Engineer: The target is a thioesterase domain-containing protein from Sphingomonadales: MQAHSPAELPPAEQPDLAEQGWRRMHPEGLTGYDALLPVLLVRPGDPGRAEARVETGSHSLNVLGGFHGGYLASIGELVLFLPLFLHGKVSSQGAITVDFTIQFMAGGGAGSPLLVSIELLHETGRMAFLRGVMEQDGRRVAAFTGTMRKLGAAR

The starting design is a 68-residue minibinder: MEFDFSLDDADLEFFFDIAKNLLENFPDVDVEEAVKQMSRMFGVDEEELRKIFKMVKEYLRRRRRRRR

A model of the two together, with the target as the first chain:
Amino acid sequence: MQAHSPAELPPAEQPDLAEQGWRRMHPEGLTGYDALLPVLLVRPGDPGRAEARVETGSHSLNVLGGFHGGYLASIGELVLFLPLFLHGKVSSQGAITVDFTIQFMAGGGAGSPLLVSIELLHETGRMAFLRGVMEQDGRRVAAFTGTMRKLGAAR
Amino acid sequence: MEFDFSLDDADLEFFFDIAKNLLENFPDVDVEEAVKQMSRMFGVDEEELRKIFKMVKEYLRRRRRRRR
């Protein structure tokens, strides 16, 4: 079976998504593990919140036709920092994940985008506590929590 | 004080807000490092982002003067 090209052709230009505030983003750049994941669309919410939208395809699925748990976990961990980054709460040095926990609630599938909502629950000078929910077609697929250590937060 | 951008208004607003929040929370942030990071993340030209940071710094400077 041949490998797909390094980049999927972009989804058809979707002007209504841009008008709704969605922007393409590669949180770690186009290097490393992020290069294995589909294009991430992000949108800032109220302070302390962020949203992500991920297009789905057959490569995201397990043998039963639902989402592979590792795929969901990879997306969840990848987007965990978004409320910090999009609202300027971390320096250019960023943050690292200290822990991450995900609960899988439904299988989901290809054909509809995965929507992720992330919320900063609490913040100290060095630490941030976040949670997120993943939904597809209005159904909850997974929920996760995580703790991040902010780098370069000292004054 | 006039800035020429190739970015559209929605992109300018998006990046302006990120840069503004960053500079307000971290006045001593390494702007060049932040520019390179944002350029990689969003695929936006570094020069455009440098102009945005300059515009934000001027905006923040003017805001401080009105408080004096």

Where do they meet?

Analyst: Binder helix 1 lies against target R23, P44 and L86 to G88. The following loop meets target K89 to S91, and helix 2 reaches target M25, H26, F81, F85 and S92. All structures and outcomes here come from a prediction model, and real binding may differ.

Engineer: What does A34M do, in helix 2?

Analyst: It is predicted to be beneficial and becomes the running best. Binder A34 only grazes target S92, while the longer methionine packs against it, probably filling spare room. Binder Q37 also comes to rest on S92, although binder E33 loses its hydrogen bond there.

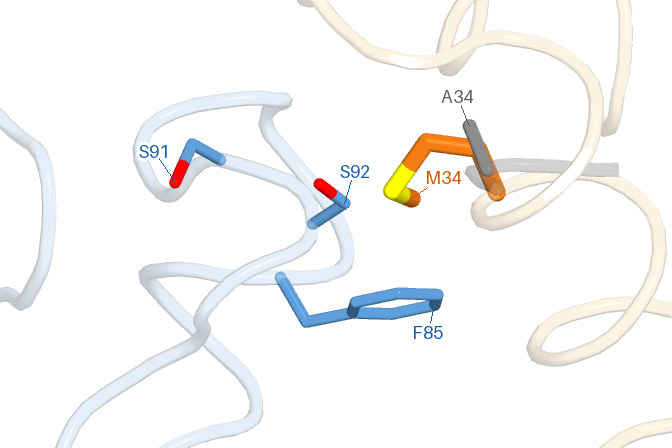
Binder mutation A34M near target F85, S91 and S92, with the old side chain gray, the new one orange and target residues blue. Throughout, dashed lines are the polar contacts of just the one model drawn; the text goes by what most predictions agree on, which may be fewer bonds.

Engineer: With M34 in place, how about I18F in helix 1?

Analyst: That is a large predicted loss. Binder I18 packs against target L86, an aliphatic pairing, and with phenylalanine the model finds no reliable placement for the binder. The rigid ring may be too bulky for that space.

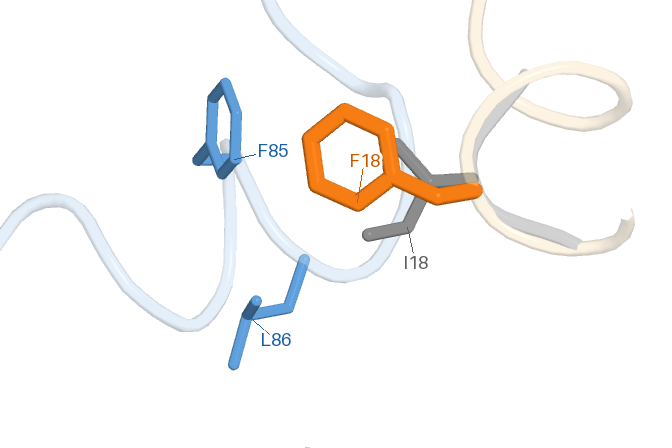
I18F overlaid on the earlier pose, with target F85 and L86.

Engineer: And E33R, in helix 2?

Analyst: It ranks far lower. Binder E33 lies against target S92, and the arginine design has no dependable pose. The reversed charge or extra length could be responsible, but that one contact doesn't explain so large a drop.

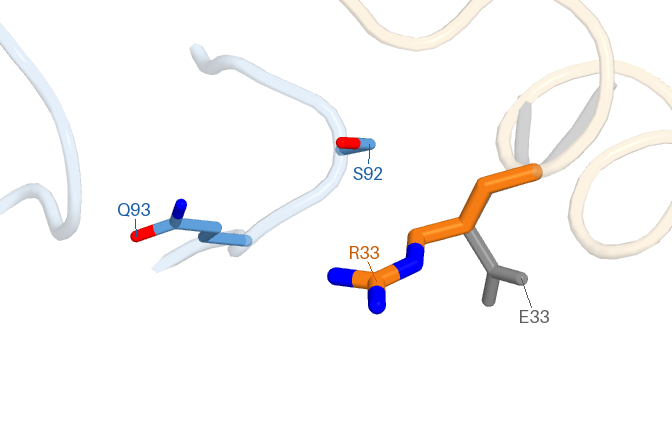
E33R overlaid on the earlier pose, with target S92 and Q93.

Engineer: What about F14L/F42Y, one mutation in each helix?

Analyst: The pair is predicted to be strongly deleterious. Binder F14 sits against target R23, P44 and L86, and binder F42 against target M25 and F85. Leucine shrinks one ring's footprint, tyrosine adds a hydroxyl to the other, and the complex becomes uncertain. This design can't apportion the blame.

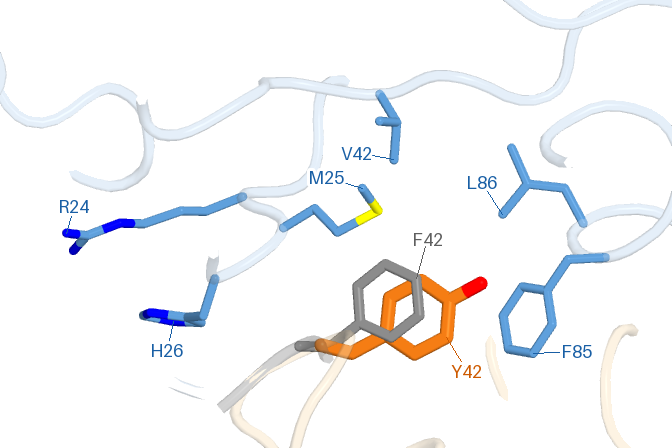
F42Y overlaid on the earlier pose, with target residues including M25, V42 and F85.

Engineer: How does F14Y/R40H fare?

Analyst: It is a much poorer predicted binder, with no trustworthy pose. Binder R40, in helix 2, only brushes target H26, G29 and L30, whereas binder F14 is well packed. That makes the new hydroxyl at 14 the likelier cause, though both changed together.

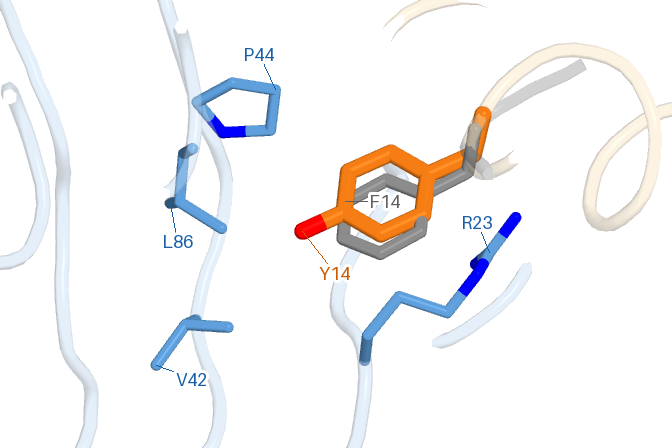
F14Y overlaid on the earlier pose, with target R23, V42, P44 and L86.

Engineer: What happens with Q37F, in helix 2?

Analyst: It is predicted to be neutral, so the running best keeps Q37. The glutamine packs on target S92 and hydrogen-bonds to its backbone, while phenylalanine lies against target L30 and F85 instead. The new hydrophobic contacts seem to roughly repay the lost polar one.

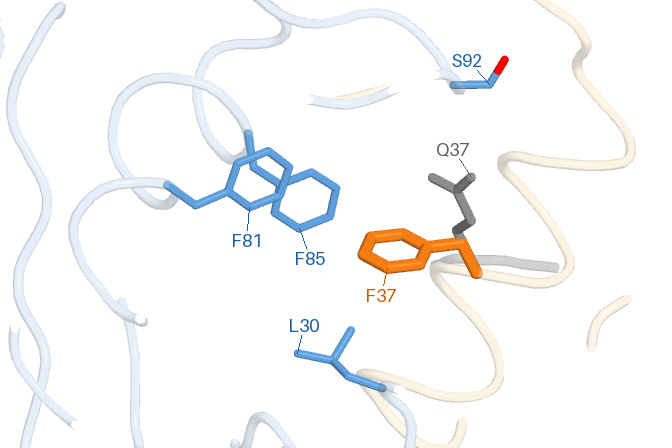
Q37F with target L30, F81, F85 and S92.

Engineer: And F14Y alone?

Analyst: It ranks far lower, so this mutation does the damage even without R40H. The packing on target R23, P44 and L86 gives way to an uncertain pose. Tyrosine differs only by a hydroxyl, which suggests the spot lacks either room or a hydrogen-bond partner for it.

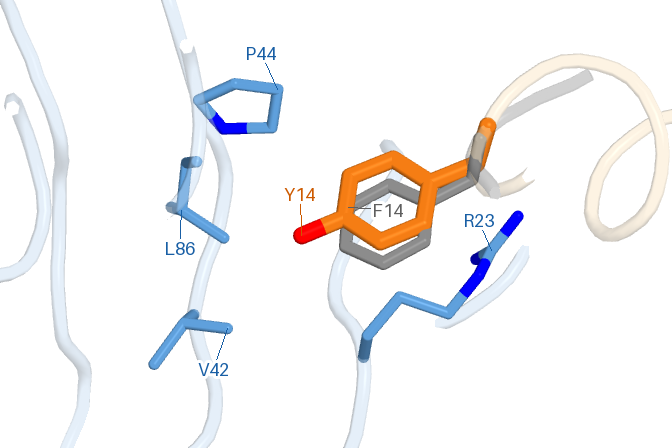
F14Y on its own, overlaid on the earlier pose, with target R23, V42, P44 and L86.

Engineer: What does F42L give?

Analyst: A large predicted loss, and the model can't settle on a complex. Leucine is still hydrophobic, but it presumably can't replace the broad, flat face that binder F42 presents to target M25 and F85.

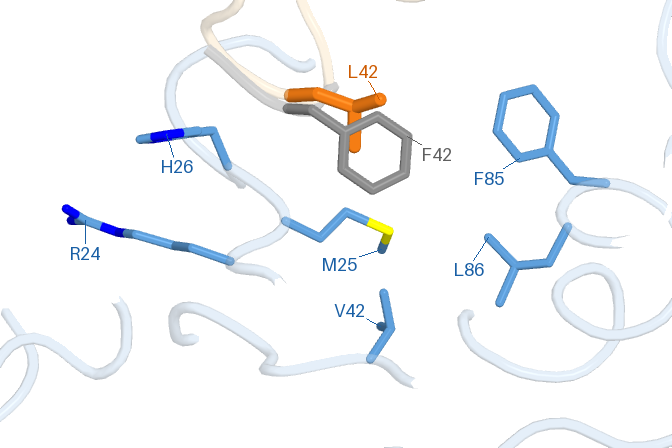
F42L overlaid on the earlier pose, with target residues including M25, F85 and L86.

Engineer: And F42E, at the same position?

Analyst: That is predicted to be strongly deleterious too, with no credible pose. It removes the ring and would put a carboxylate against the nonpolar side chains of target M25 and F85, where shedding water is likely to be costly.

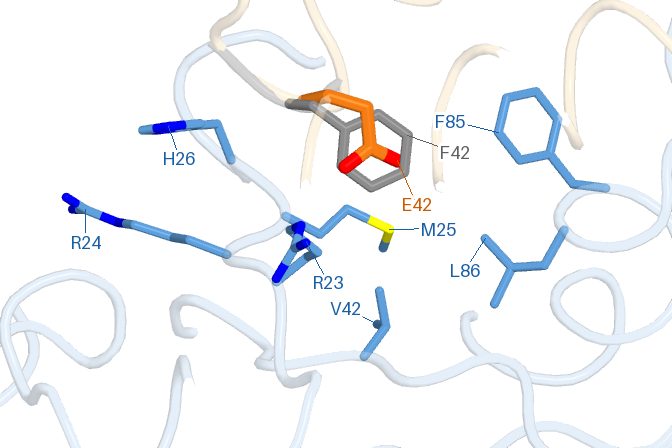
F42E overlaid on the earlier pose, with target residues including R23, M25 and F85.

Engineer: How about F26Y, in the loop between the helices?

Analyst: It is a predicted gain and the new running best, alongside M34. Binder F26 packs on target K89, V90 and S91. Tyrosine keeps all that, hydrogen-bonds to the K89 backbone and reaches target A153 and A154. The hydroxyl probably helps because it finds a partner while the ring keeps its contacts.

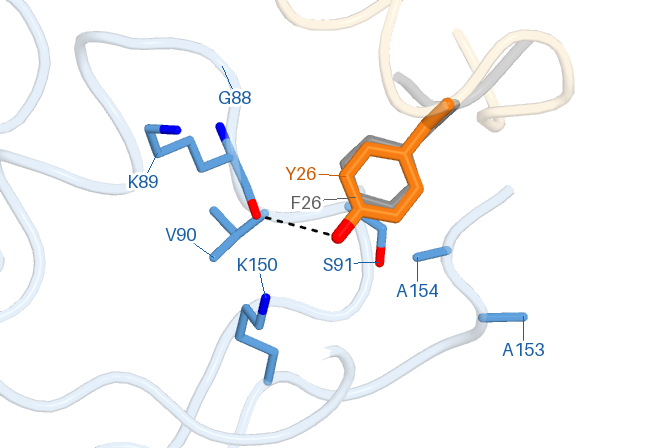
F26Y with target residues including K89, V90, S91, A153 and A154.

Engineer: From there, what does F14E/Y26S do?

Analyst: It makes a much poorer predicted binder that can't be placed with confidence. Glutamate brings charge to the spot by target P44 and L86, and serine is probably too short to reproduce binder Y26's packing and its bond to target K89. Both rings go at once, so their shares can't be separated.

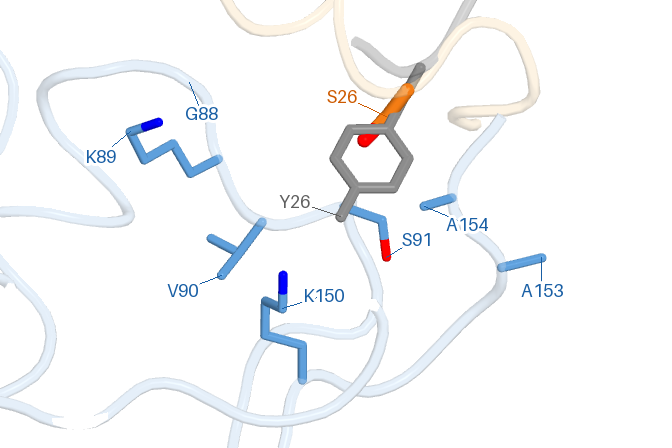
Y26S overlaid on the earlier pose, with target residues including K89, V90, S91 and A153.

Engineer: What about L22F, in helix 1?

Analyst: It ranks lower. Binder L22 makes only glancing contact with target G88, V90 and S91, whereas phenylalanine packs on target F85 and G88, and binder N21 gains a hydrogen bond to the target L86 backbone. However, binder Y26 loses its contact with target A153. The larger ring may disturb the neighbouring fit by more than its new contacts are worth.

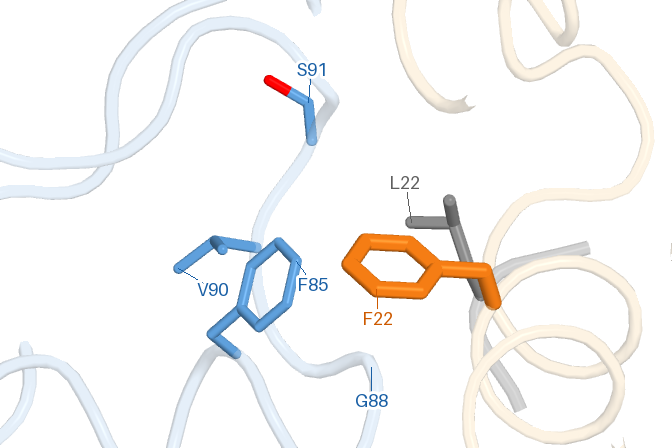
L22F with target F85, G88, V90 and S91.

Engineer: And N21T/N25E, also in helix 1?

Analyst: The pair is predicted to be deleterious. Binder N21 packs on target H87, and threonine touches both H87 and G88. Binder N25 hydrogen-bonds to the target G88 backbone, while glutamate only skims G88 and K89, and binder L22 gains a backbone bond to G88. Losing asparagine's donor amide at 25 is a plausible cause, but neither mutation is isolated.

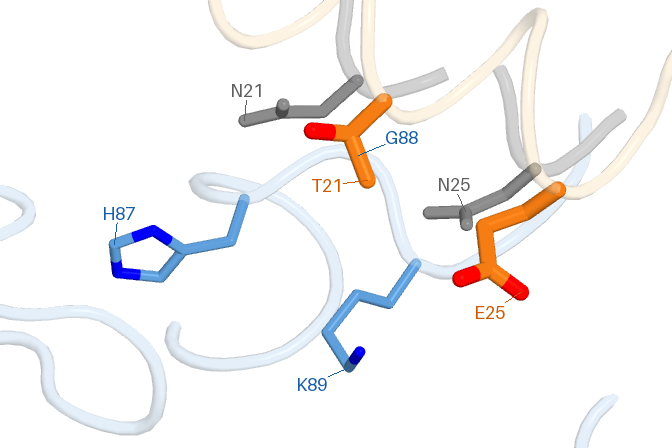
N21T/N25E with target H87, G88 and K89.

Engineer: How does A10G/D11Q fare, earlier in that helix?

Analyst: It is a better predicted binder and becomes the running best. Glycine keeps the backbone hydrogen bond that binder A10 makes to target R23. Binder D11 forms a salt bridge with R23, which the neutral glutamine hardly contacts. The contacts don't explain the gain, and neither mutation can take the credit alone, but the salt bridge is evidently dispensable in this pairing.

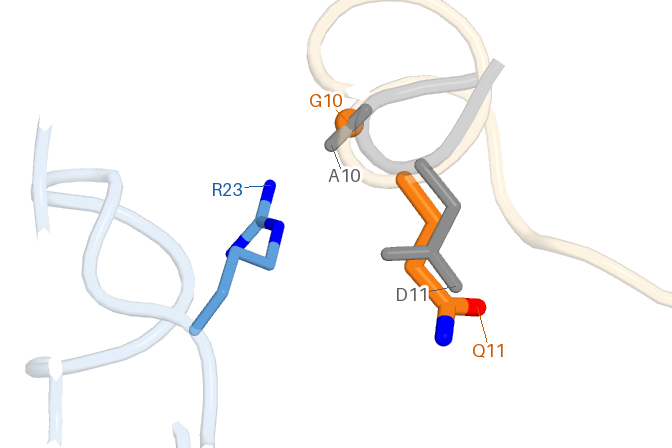
A10G/D11Q with target R23.

Engineer: With G10 and Q11 carried forward, what does L22V do?

Analyst: It ranks about the same, so L22 stays. Valine packs on target G88, where leucine only grazes G88, V90 and S91. This position seems to accept a smaller aliphatic side chain without profiting from it.

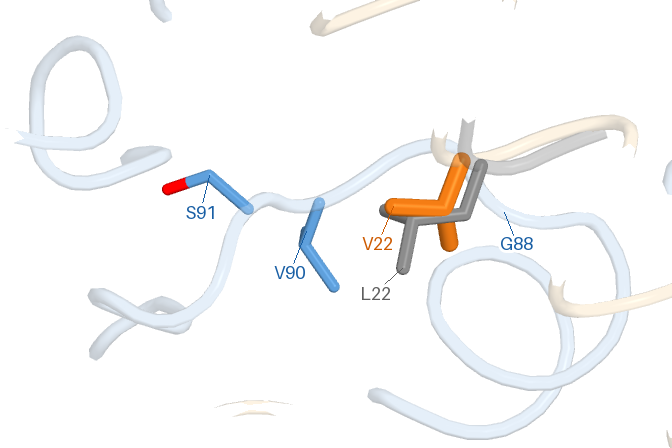
L22V with target G88, V90 and S91.

Engineer: And F42Y by itself?

Analyst: It is a large predicted loss, with no reliable pose to replace binder F42's packing on target M25 and F85. Taken with leucine and glutamate, this suggests the site needs a full ring with no polar addition. F42Y could also account for the F14L/F42Y result, leaving F14L's own effect unknown.

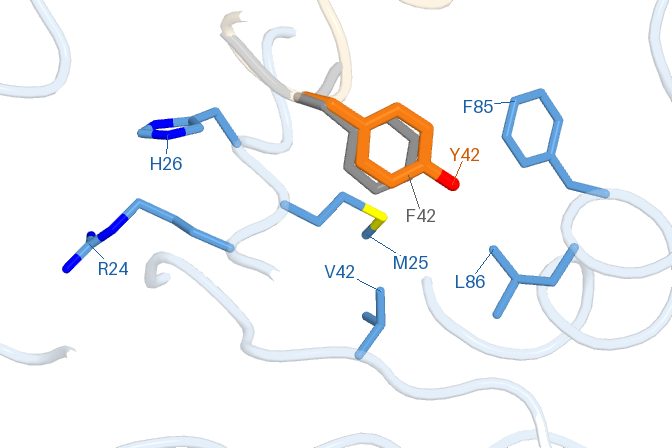
F42Y on its own, overlaid on the earlier pose, with target residues including M25, V42 and F85.

Engineer: What about Q37L/G43R, in helix 2 and the loop after it?

Analyst: Together they are predicted to be neutral and aren't kept. Leucine gives up binder Q37's packing and hydrogen bond at target S92 for faint contact with target L30 and F85, and binder E33 loses its packing on S92. Binder G43 scarcely meets target H26, but arginine packs on it and forms a salt bridge with target E28. Binder R40 also gains a bond to the target G29 backbone. These changes may cancel, or each may matter little.

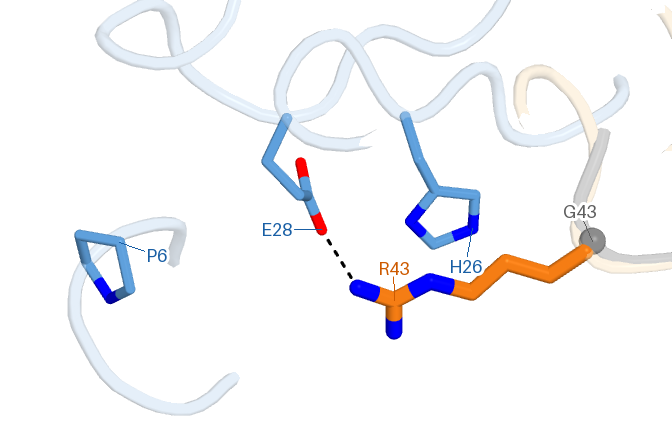
G43R with target P6, H26 and E28.

Engineer: Which design is best overall?

Analyst: The one carrying A10G/D11Q/F26Y/A34M. It ranks far higher than the start, and its interface is confidently predicted: MEFDFSLDDGQLEFFFDIAKNLLENYPDVDVEEMVKQMSRMFGVDEEELRKIFKMVKEYLRRRRRRRR

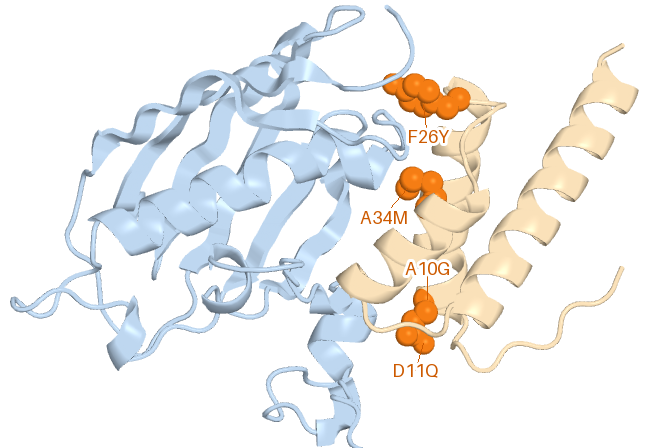
The whole final complex, with the target pale blue, the binder pale orange and side chains that differ from the start as orange spheres.

Engineer: So what does this target want from a binder?

Analyst: The predictions favor a hydrophobic centre: phenylalanine at binder 14 against target R23, P44 and L86, isoleucine at 18 against target L86, and phenylalanine at 42 against target M25 and F85. Binder M38 and M41 also cover target F85, though neither is varied here.

Around that centre, they favor hydrogen bonds to the target's backbone, from binder Y26 to target K89 and probably from binder N25 to target G88. Near target S92 they prefer methionine to alanine at binder 34, while 37 accepts glutamine or phenylalanine. Leucine or valine suits binder 22, and the G10/Q11 pair is preferred beside target R23.

They disfavor tyrosine at binder 14 or 42, leucine or glutamate at 42, phenylalanine at 18 or 22, and arginine at 33. Extra contacts or salt bridges alone don't ensure a predicted gain, especially if the existing packing shifts to make room for them.